Q: How does a small protein grip a site that mixes exposed strand backbone, greasy side chains and scattered charges? That is the problem posed by bacterial Mutator mutT protein, here paired with a 75-residue minibinder.

Target: MNKIIVASGPVIIEDGKTLLNISGKDNFWKFCGGRVEENETLQQTATREVKEEMGLEIEIINPTPFLLHTAKETAEGDIDVILVHYLAKRIGEIFPGEDIREWKWIPISELAELEKNGELAPNIIPTLKHFHII

Starting binder: QPTFRKRYATPEFYEALAERYGPEVAEEIRQAYEQGNVPILVYRVEGEDEEDDEEDEYQQAMADLTRQQKARAAQ

Computed backbone of the complex, before any changes:
């Protein structure tokens, strides 16, 4: 069993809103992003994933990402997921990929309520705080 | 004092990262961990192991933690 998973994606902010999506069967909003693939850097993963999910190109504004580490404790050991996000600007128009059920520019002012309702991924507010958006 | 928790930011952890993702990814992660700017959220899911074998462990971890945050907020 693979015990260490690394995922990467961009954080995109426009007009006091952040770009989030809901994929597959999930019931929460997340940043664009997904698992690092063989022979990819963290930035290459972020770029590939946002193109796959949203049809966008990006310009990474700050090469230093924010990382958040989740660790699920199980009887068989820990499952570690490291979430890596870069502040970035979008280039082009949004065209959602097949696996994206919903996407939205969500006002940053609404994120706390979404989190309280269990509708927001755990890394979103910490990531925005790190980049001084909140 | 997490006496029961895996110590992260160790040479063994970085070696595992390098083996799976290559040395460049591992080095970028190591640098972030050594700067001390990586929050670590440890959690446990009790008695619920009926997850789909085809489901990505990444997506499952996100779903598990999001669900647990909702339960805490409802307290």
């Amino acid at each position: 069993m693979n015990k260490i998973i690394v995922a990467s994606g961009p954080v995109i902010i426009e007009d006091g809103k952040t770009l989030l999506n809901i994929s597959g069967k999930d019931n929460f909003w997340k940043f664009c992003g997904g698992r690092v693939e063989e022979n990819e850097t963290l930035q290459q993963t972020a770029t590939r994933e946002v193109k796959e999910e949203m049809g966008l190109e990006i310009e990474i504004i700050n090469p230093t990402p924010f990382l958040l580490h989740t660790a699920k404790e199980t009887a068989e050991g820990d499952i570690d997921v490291i979430l890596v996000h870069y502040l970035a600007k979008r280039i082009g128009e949004i065209f959602p990929g097949e696996d994206i059920r919903e996407w939205k520019w969500i006002p940053i002012s609404e994120l706390a309520e979404l989190e309280k309702n269990g509708e927001l991924a755990p890394n979103i507010i910490p990531t925005l705080k790190h980049f001084h958006i909140i | 004092q997490p006496t029961f928790r895996k110590r992260y930011a160790t040479p063994e952890f970085y070696e595992a990262l390098a083996e799976r993702y290559g040395p460049e990814v591992a080095e970028e992660i190591r640098q972030a961990y050594e700067q001390g700017n990586v929050p670590i959220l440890v959690y446990r899911v009790e008695g619920e192991d009926e997850e789909d074998d085809e489901e990505d462990e990444y997506q499952q971890a996100m779903a598990d933690l999001t669900r647990q945050q909702k339960a805490r907020a409802a307290q």

A: It has to cover nonpolar surface while finding partners for the polar groups it buries. All structures and outcomes here come from computation, not experiment. Residues belong to the binder unless introduced as the target's.

Q: The first trial is L17W, V42F, D56Q and T66L. L17 touches target I4 and I82, V42 meets target E73, D56 grazes target R35, and T66 meets target F28 and G118. Do these swaps strengthen predicted binding?

A: No, it gets far weaker. The binder cannot be placed reliably, so no contacts explain the loss. The start remains the working design.

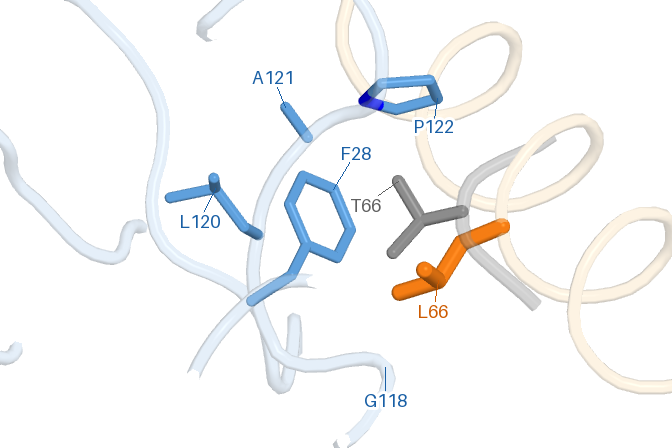
T66L is shown near target F28, G118 and P122, with the old side chain gray, the new one orange and target residues blue. Only one of the repeated predictions is pictured each time, with dashes for its possible hydrogen bonds; the text goes by what most predictions agree on, which may be fewer bonds.

Q: Y21 hydrogen-bonds to the backbone of target I4 and V6, P39 touches target F66 and L68, and Y43 pairs with target A71 and E73. Do Y21L, P39F, Y43D and T66Y sacrifice predicted strength?

A: Yes, a great deal. F39 and Y66 add hydrogen bonds, but L21 and D43 lose those the tyrosines made, which probably outweighs the gains.

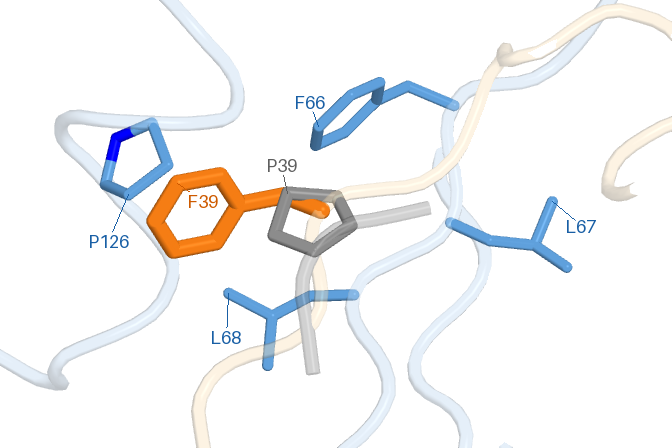
P39F is shown with target F66, L68 and P126.

Q: V38 rests against target L67 and L68, and K70 against target N117 and G118. Do V38M, D56N and K70H improve modelled complementarity?

A: No, predicted binding worsens. H70 bonds to the backbone of target K116 and G118, while M38 loses target L68. The contacts give no clear cause.

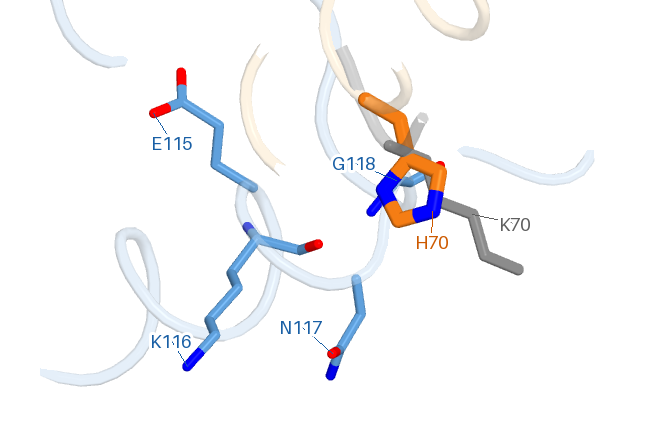
K70H is shown with target K116, N117 and G118.

Q: Next come P39K, E55D and Y58I. P39 pairs with target H69, E55 has no steady partner, and Y58 touches target A7, R35, V81 and L83. Is the predicted effect on affinity positive, negative or null?

A: Positive, and all three enter the working design. K39 and N37 gain backbone bonds to target L67, and I58 sits against target I5 and V81. Unlike proline, lysine has a backbone NH to donate, so longer strand pairing may explain the gain, though no swap is isolated.

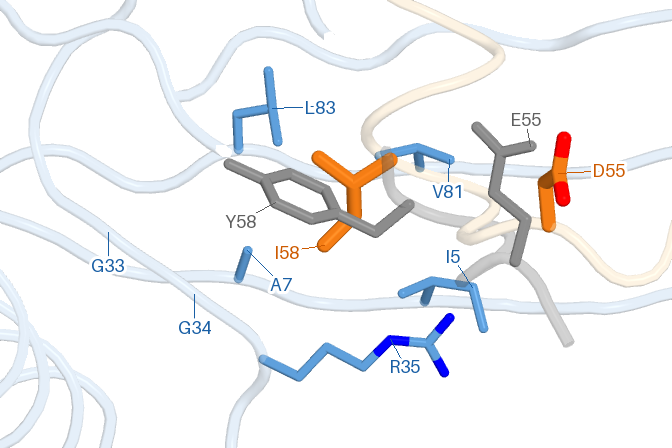
Y58I and E55D are shown with target I5, R35 and V81.

Q: What affinity change is expected from Y21Q, K39R, L41I and Q60M? Y21 covers target I4 to V6 and V36, K39 reaches target P126, L41 touches target L68, and Q60 skims target K72.

A: None to speak of, so the working design stays. Q21 keeps the bond to target I4, and M60 meets target K72 and I79. R39 and I41 preserve strand pairing, which may be why they are tolerated.

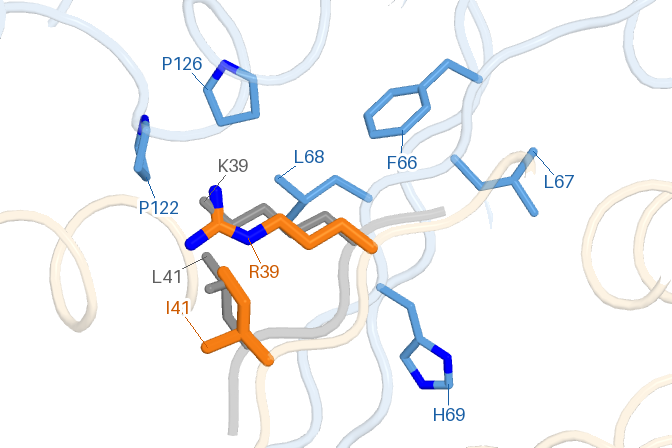
K39R and L41I are shown with target F66, L68 and H69.

Q: Y8 touches target H69 and A71, E24 grazes target T41, N37 pairs with target L67, and M62 nestles among target F28, L83, A121 and P122. How would Y8N, E24D, N37T and M62Y fare against the working design?

A: Likely worse. Y62 keeps the same neighbours, but N8 loses most contact and T37 drops its backbone bond. Fraying at the strand's start may contribute.

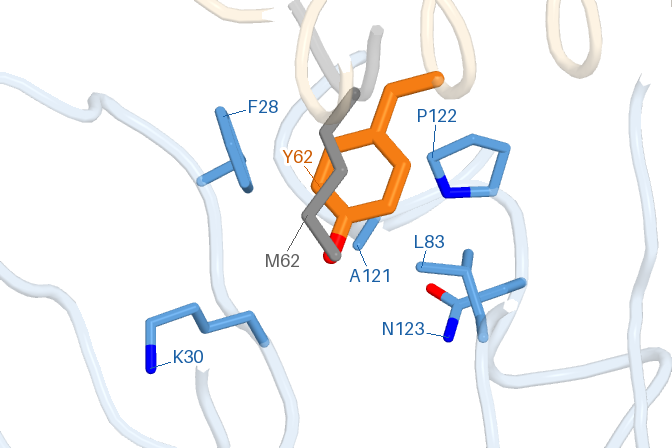
M62Y is shown with target F28, L83 and P122.

Q: Y8 also bonds to target D78, K39 pairs with target L67 and H69, and T66 now touches only target G118. Do Y8P, K39E and T66V strengthen predicted binding?

A: No, it stays about the same, and none is kept. P8 loses contact, E39 keeps the pairing despite its reversed charge, and V66 adds target F28. Gains and losses may cancel.

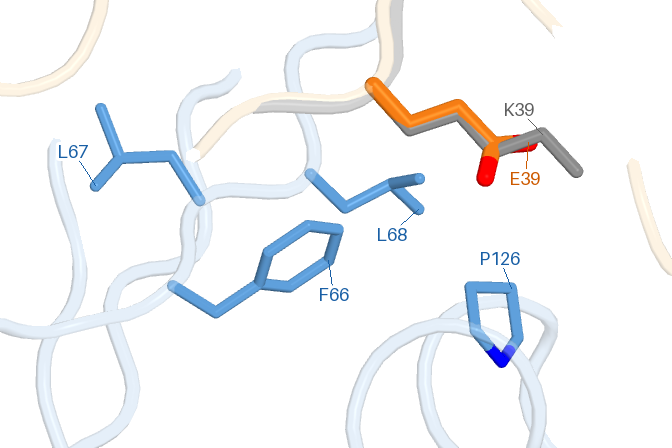
K39E is shown with target L67, L68 and P126.

Q: Along the binder's strand, L41 covers target L68, while Y43 and nearby V45 lean on target K72. Do K39R, L41G, Y43E and V45A sacrifice predicted strength?

A: Yes, it falls. The backbone bonds survive, and A45 adds one to target E73, but G41 and E43 lose their packing. Pairing alone seems insufficient, and glycine may also loosen the strand.

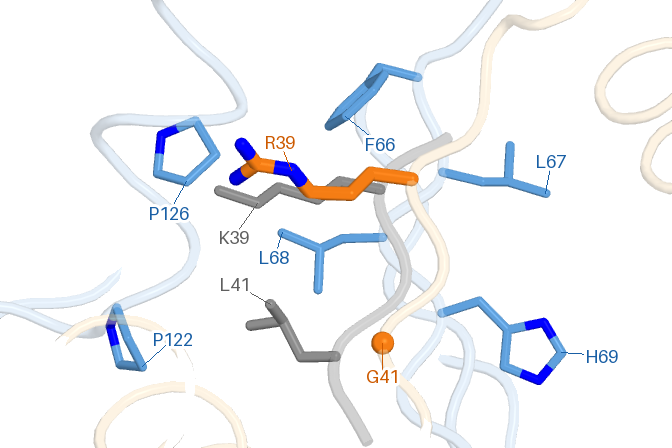
K39R and L41G are shown with target F66, L68 and P126.

Q: I40 touches target H69, E51 has no lasting contact, and D64 forms a salt bridge with target K72. Do I40V, E51R and D64S improve modelled complementarity?

A: No, predicted binding is essentially unchanged, and the working design stands. V40 still reaches target H69, while R51 and S64 have no steady partners. That salt bridge appears dispensable.

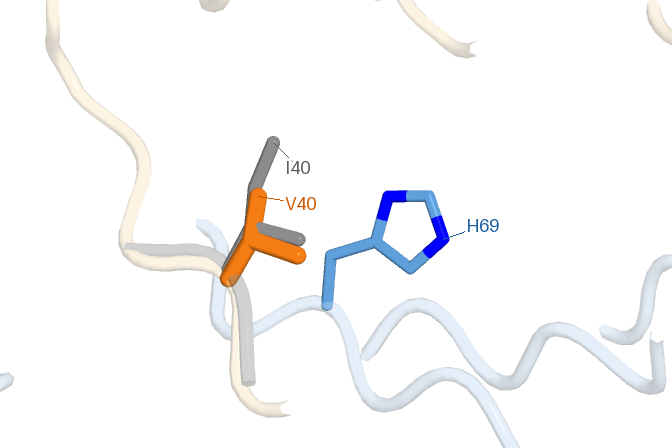
I40V is shown beside target H69.

Q: Loop residues D49 and E54 make no steady contact, Q59 bonds to target D26, and T66 meets target G118. Is the predicted effect of D49P, E54D, Q59S and T66I positive, negative or null?

A: Positive, and all four join the working design. S59 keeps the hydrogen bond, and I66 spans target F28, G118 and P122. A larger nonpolar side chain plausibly suits the two rings there, although the other swaps may share the credit.

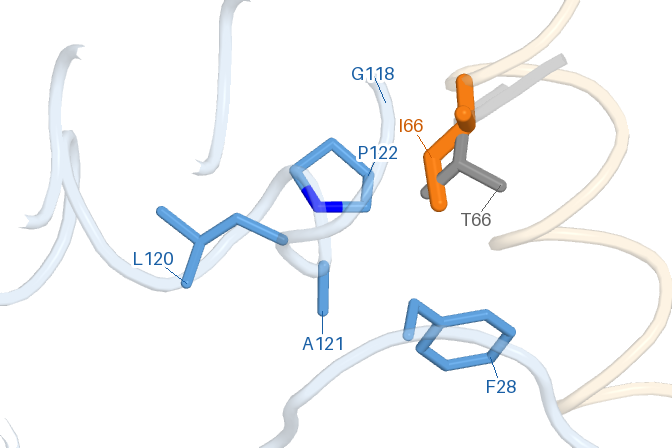
T66I is shown with target F28, G118 and P122.

Q: Y21, N37 and Y43 all hydrogen-bond to target backbone. What is the expected affinity change for Y21W, N37S and Y43A?

A: A large decrease. W21 touches target V6 and V36 without the hydrogen bonds, S37 stays paired but leaves target H130, and A43 keeps only its bond to target A71. Losing both tyrosines is a likely cause.

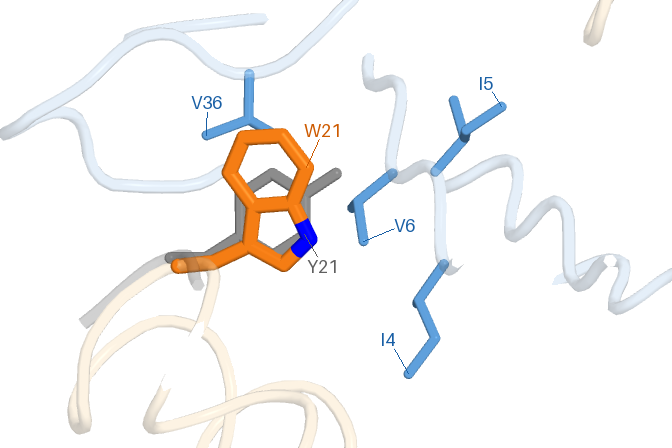
Y21W is shown with target I4, V6 and V36.

Q: V38 touches target L67, E57 forms salt bridges with target K3 and R35, and M62 meets target F28, L83 and P122. Were the binder to carry V38H, E57L and M62Q, how would it fare?

A: Likely on par with the working design, which stays. H38 and Q62 keep the same neighbours, and L57 lies against target K3 and I5. New contacts, including a salt bridge from R7 to target D80, may offset the lost bridges.

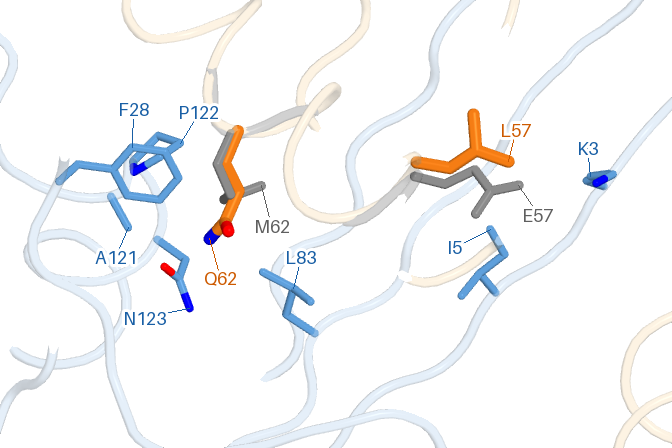
M62Q and E57L are shown with target K3, I5, F28 and L83.

Q: Do Y21M, E28F, I58M and M62V strengthen predicted binding? Besides the Y21 and M62 contacts, this involves E28 on target L42 and I58 on target I5 and V81.

A: No, it gets far weaker. F28 and M58 of the binder gain neighbours, but M21 loses the hydrogen bonds and V62 no longer reaches target L83. The added packing apparently cannot compensate.

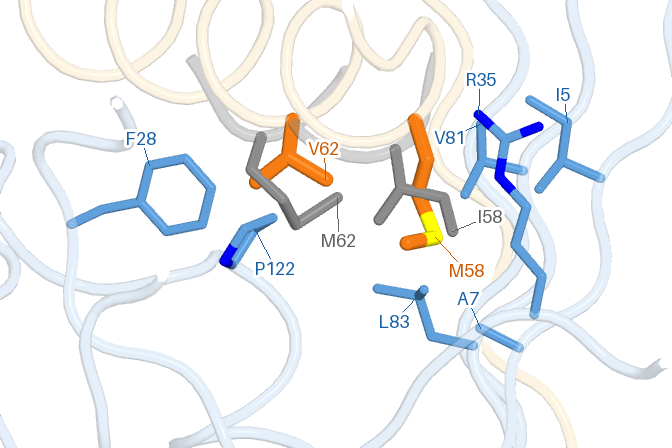
I58M and M62V are shown with target I5, F28, V81 and L83.

Q: L17 now only brushes target I4, V6 and I82, A32 meets target L67, and E57 bridges to target K3 and R35. Do L17G, A32V and E57R sacrifice predicted strength?

A: Yes, it drops. V32 adds target P65, but R57 trades salt bridges for a positive charge beside target K3. Repulsion is plausible, and glycine may destabilize its helix.

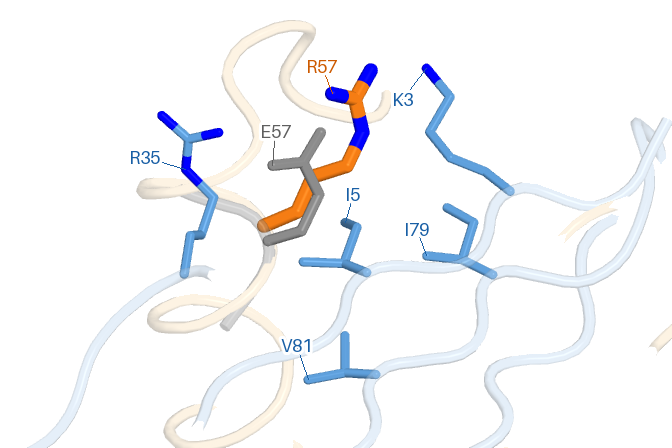
E57R is shown with target K3, I5 and R35.

Q: Y21 and I58 both touch target I5, and Q69 only grazes target E115. Do Y21G, I58M and Q69R improve modelled complementarity?

A: No, predicted binding worsens. R69 gains a salt bridge with target E115, and M58 exchanges target I5 for target L83. G21 gives up all the tyrosine's contacts, probably the greater cost.

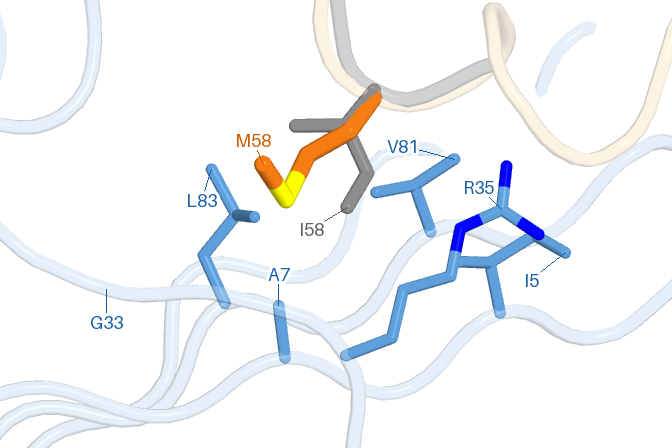
I58M is shown with target I5, V81 and L83.

Q: Y8 now touches target H69, A71 and D80, L17 skims target I4, and I58 meets target I5 and V81. Is the predicted effect of Y8P, L17I and I58F positive, negative or null?

A: Negative. P8 retains only target H69, I17 meets target I4, and F58 touches only target L83. Since Y8P is tolerated in an earlier combination, a poorly fitting ring at 58 is a reasonable but unproven suspect.

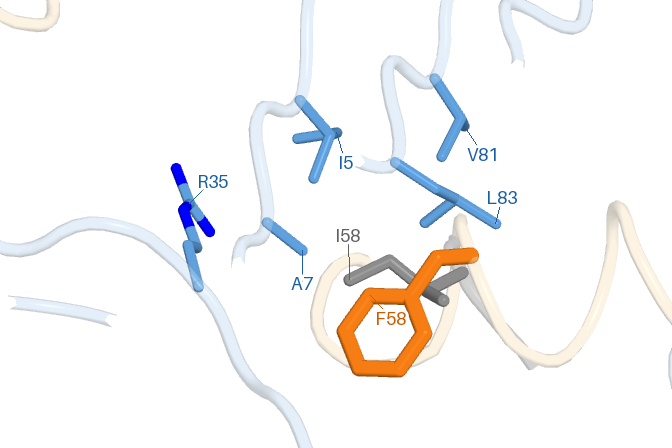
I58F is shown with target I5, V81 and L83.

Q: R7 forms a salt bridge with target D78, V38 touches target L67, and D56 and Q60 skim target R35 and K72 respectively. What affinity change is expected from R7Y, V38M, D56W and Q60D?

A: A large decrease. M38 keeps its contact, W56 finds little, and D60 gains a bridge to target K25. The bridges to target D78 and from D64 to target K72 vanish, but the contacts hardly explain so steep a fall.

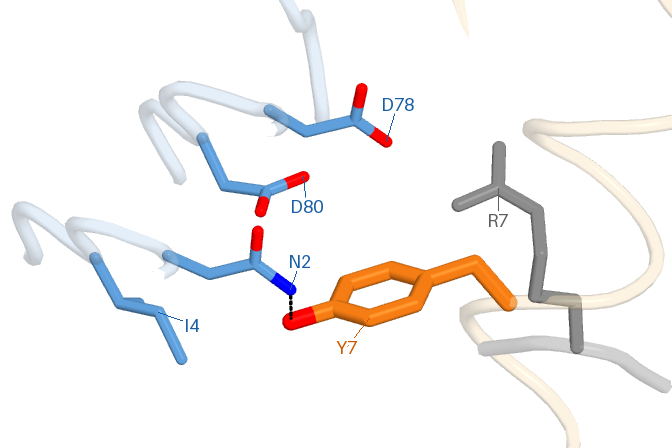
R7Y is shown with target D78 and D80.

Q: K39 touches target P126, I40 meets target H69, and K70 meets target G118. How would a binder with K39E, I40N and K70R fare?

A: Likely worse than the working design. E39 stays paired and R70 adds target N117, but N40 scarcely reaches target H69, and Y33 loses target L67. With K39E tolerated earlier, suspicion falls on asparagine, a poorer strand former than isoleucine or valine.

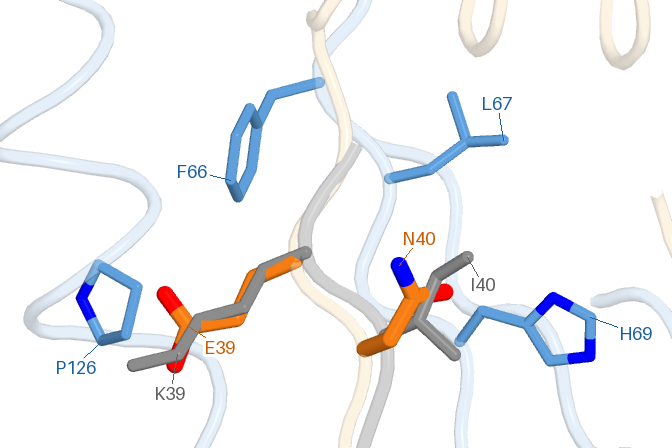
K39E and I40N are shown with target F66, H69 and P126.

Q: Which design comes out best overall?

A: The one carrying P39K, D49P, E54D, E55D, Y58I, Q59S and T66I. It is predicted to bind better than the start, with a confidently modelled interface.

Final binder: QPTFRKRYATPEFYEALAERYGPEVAEEIRQAYEQGNVKILVYRVEGEPEEDDDDDEISQAMADLIRQQKARAAQ

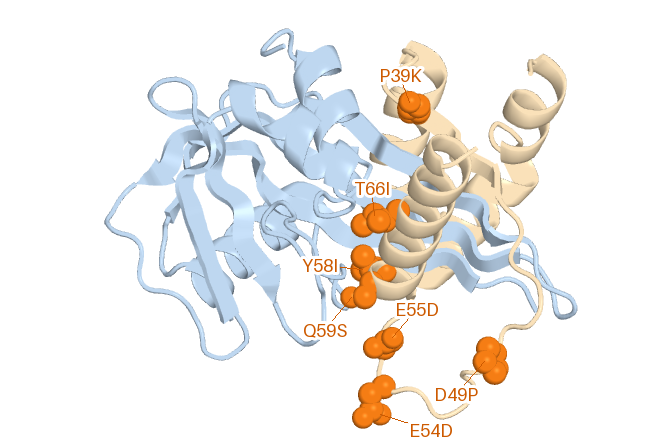
The whole final complex shows the target in pale blue, the binder in pale orange, and side chains that differ from the start as orange spheres.

Q: What does this target want from a binder?

A: The swaps come in groups, so lessons about single positions are inferences. The predictions favor backbone pairing from binder positions 37 to 43 along target L67 to E73. Position 39 accepts either charge and seems mainly to need a backbone NH. The strand also benefits from side-chain packing, with branched nonpolar residues at 40 and 41 and tyrosine at 43.

In the helices, they favor a side chain at 21 that hydrogen-bonds to the backbone of target I4, as tyrosine and glutamine do. Nearby F13, I29 and Y33, never varied, cover target I4, V6, L67, H69 and I82. Isoleucine appears to suit both 58, against target I5 and V81, and 66, against target F28 and P122. Methionine or glutamine at 62 reaches target L83.

They disfavor designs that lose the hydrogen bonding at 21, strip packing from the strand, or place a positive charge beside target K3 and R35. Extra contacts elsewhere do not rescue such designs.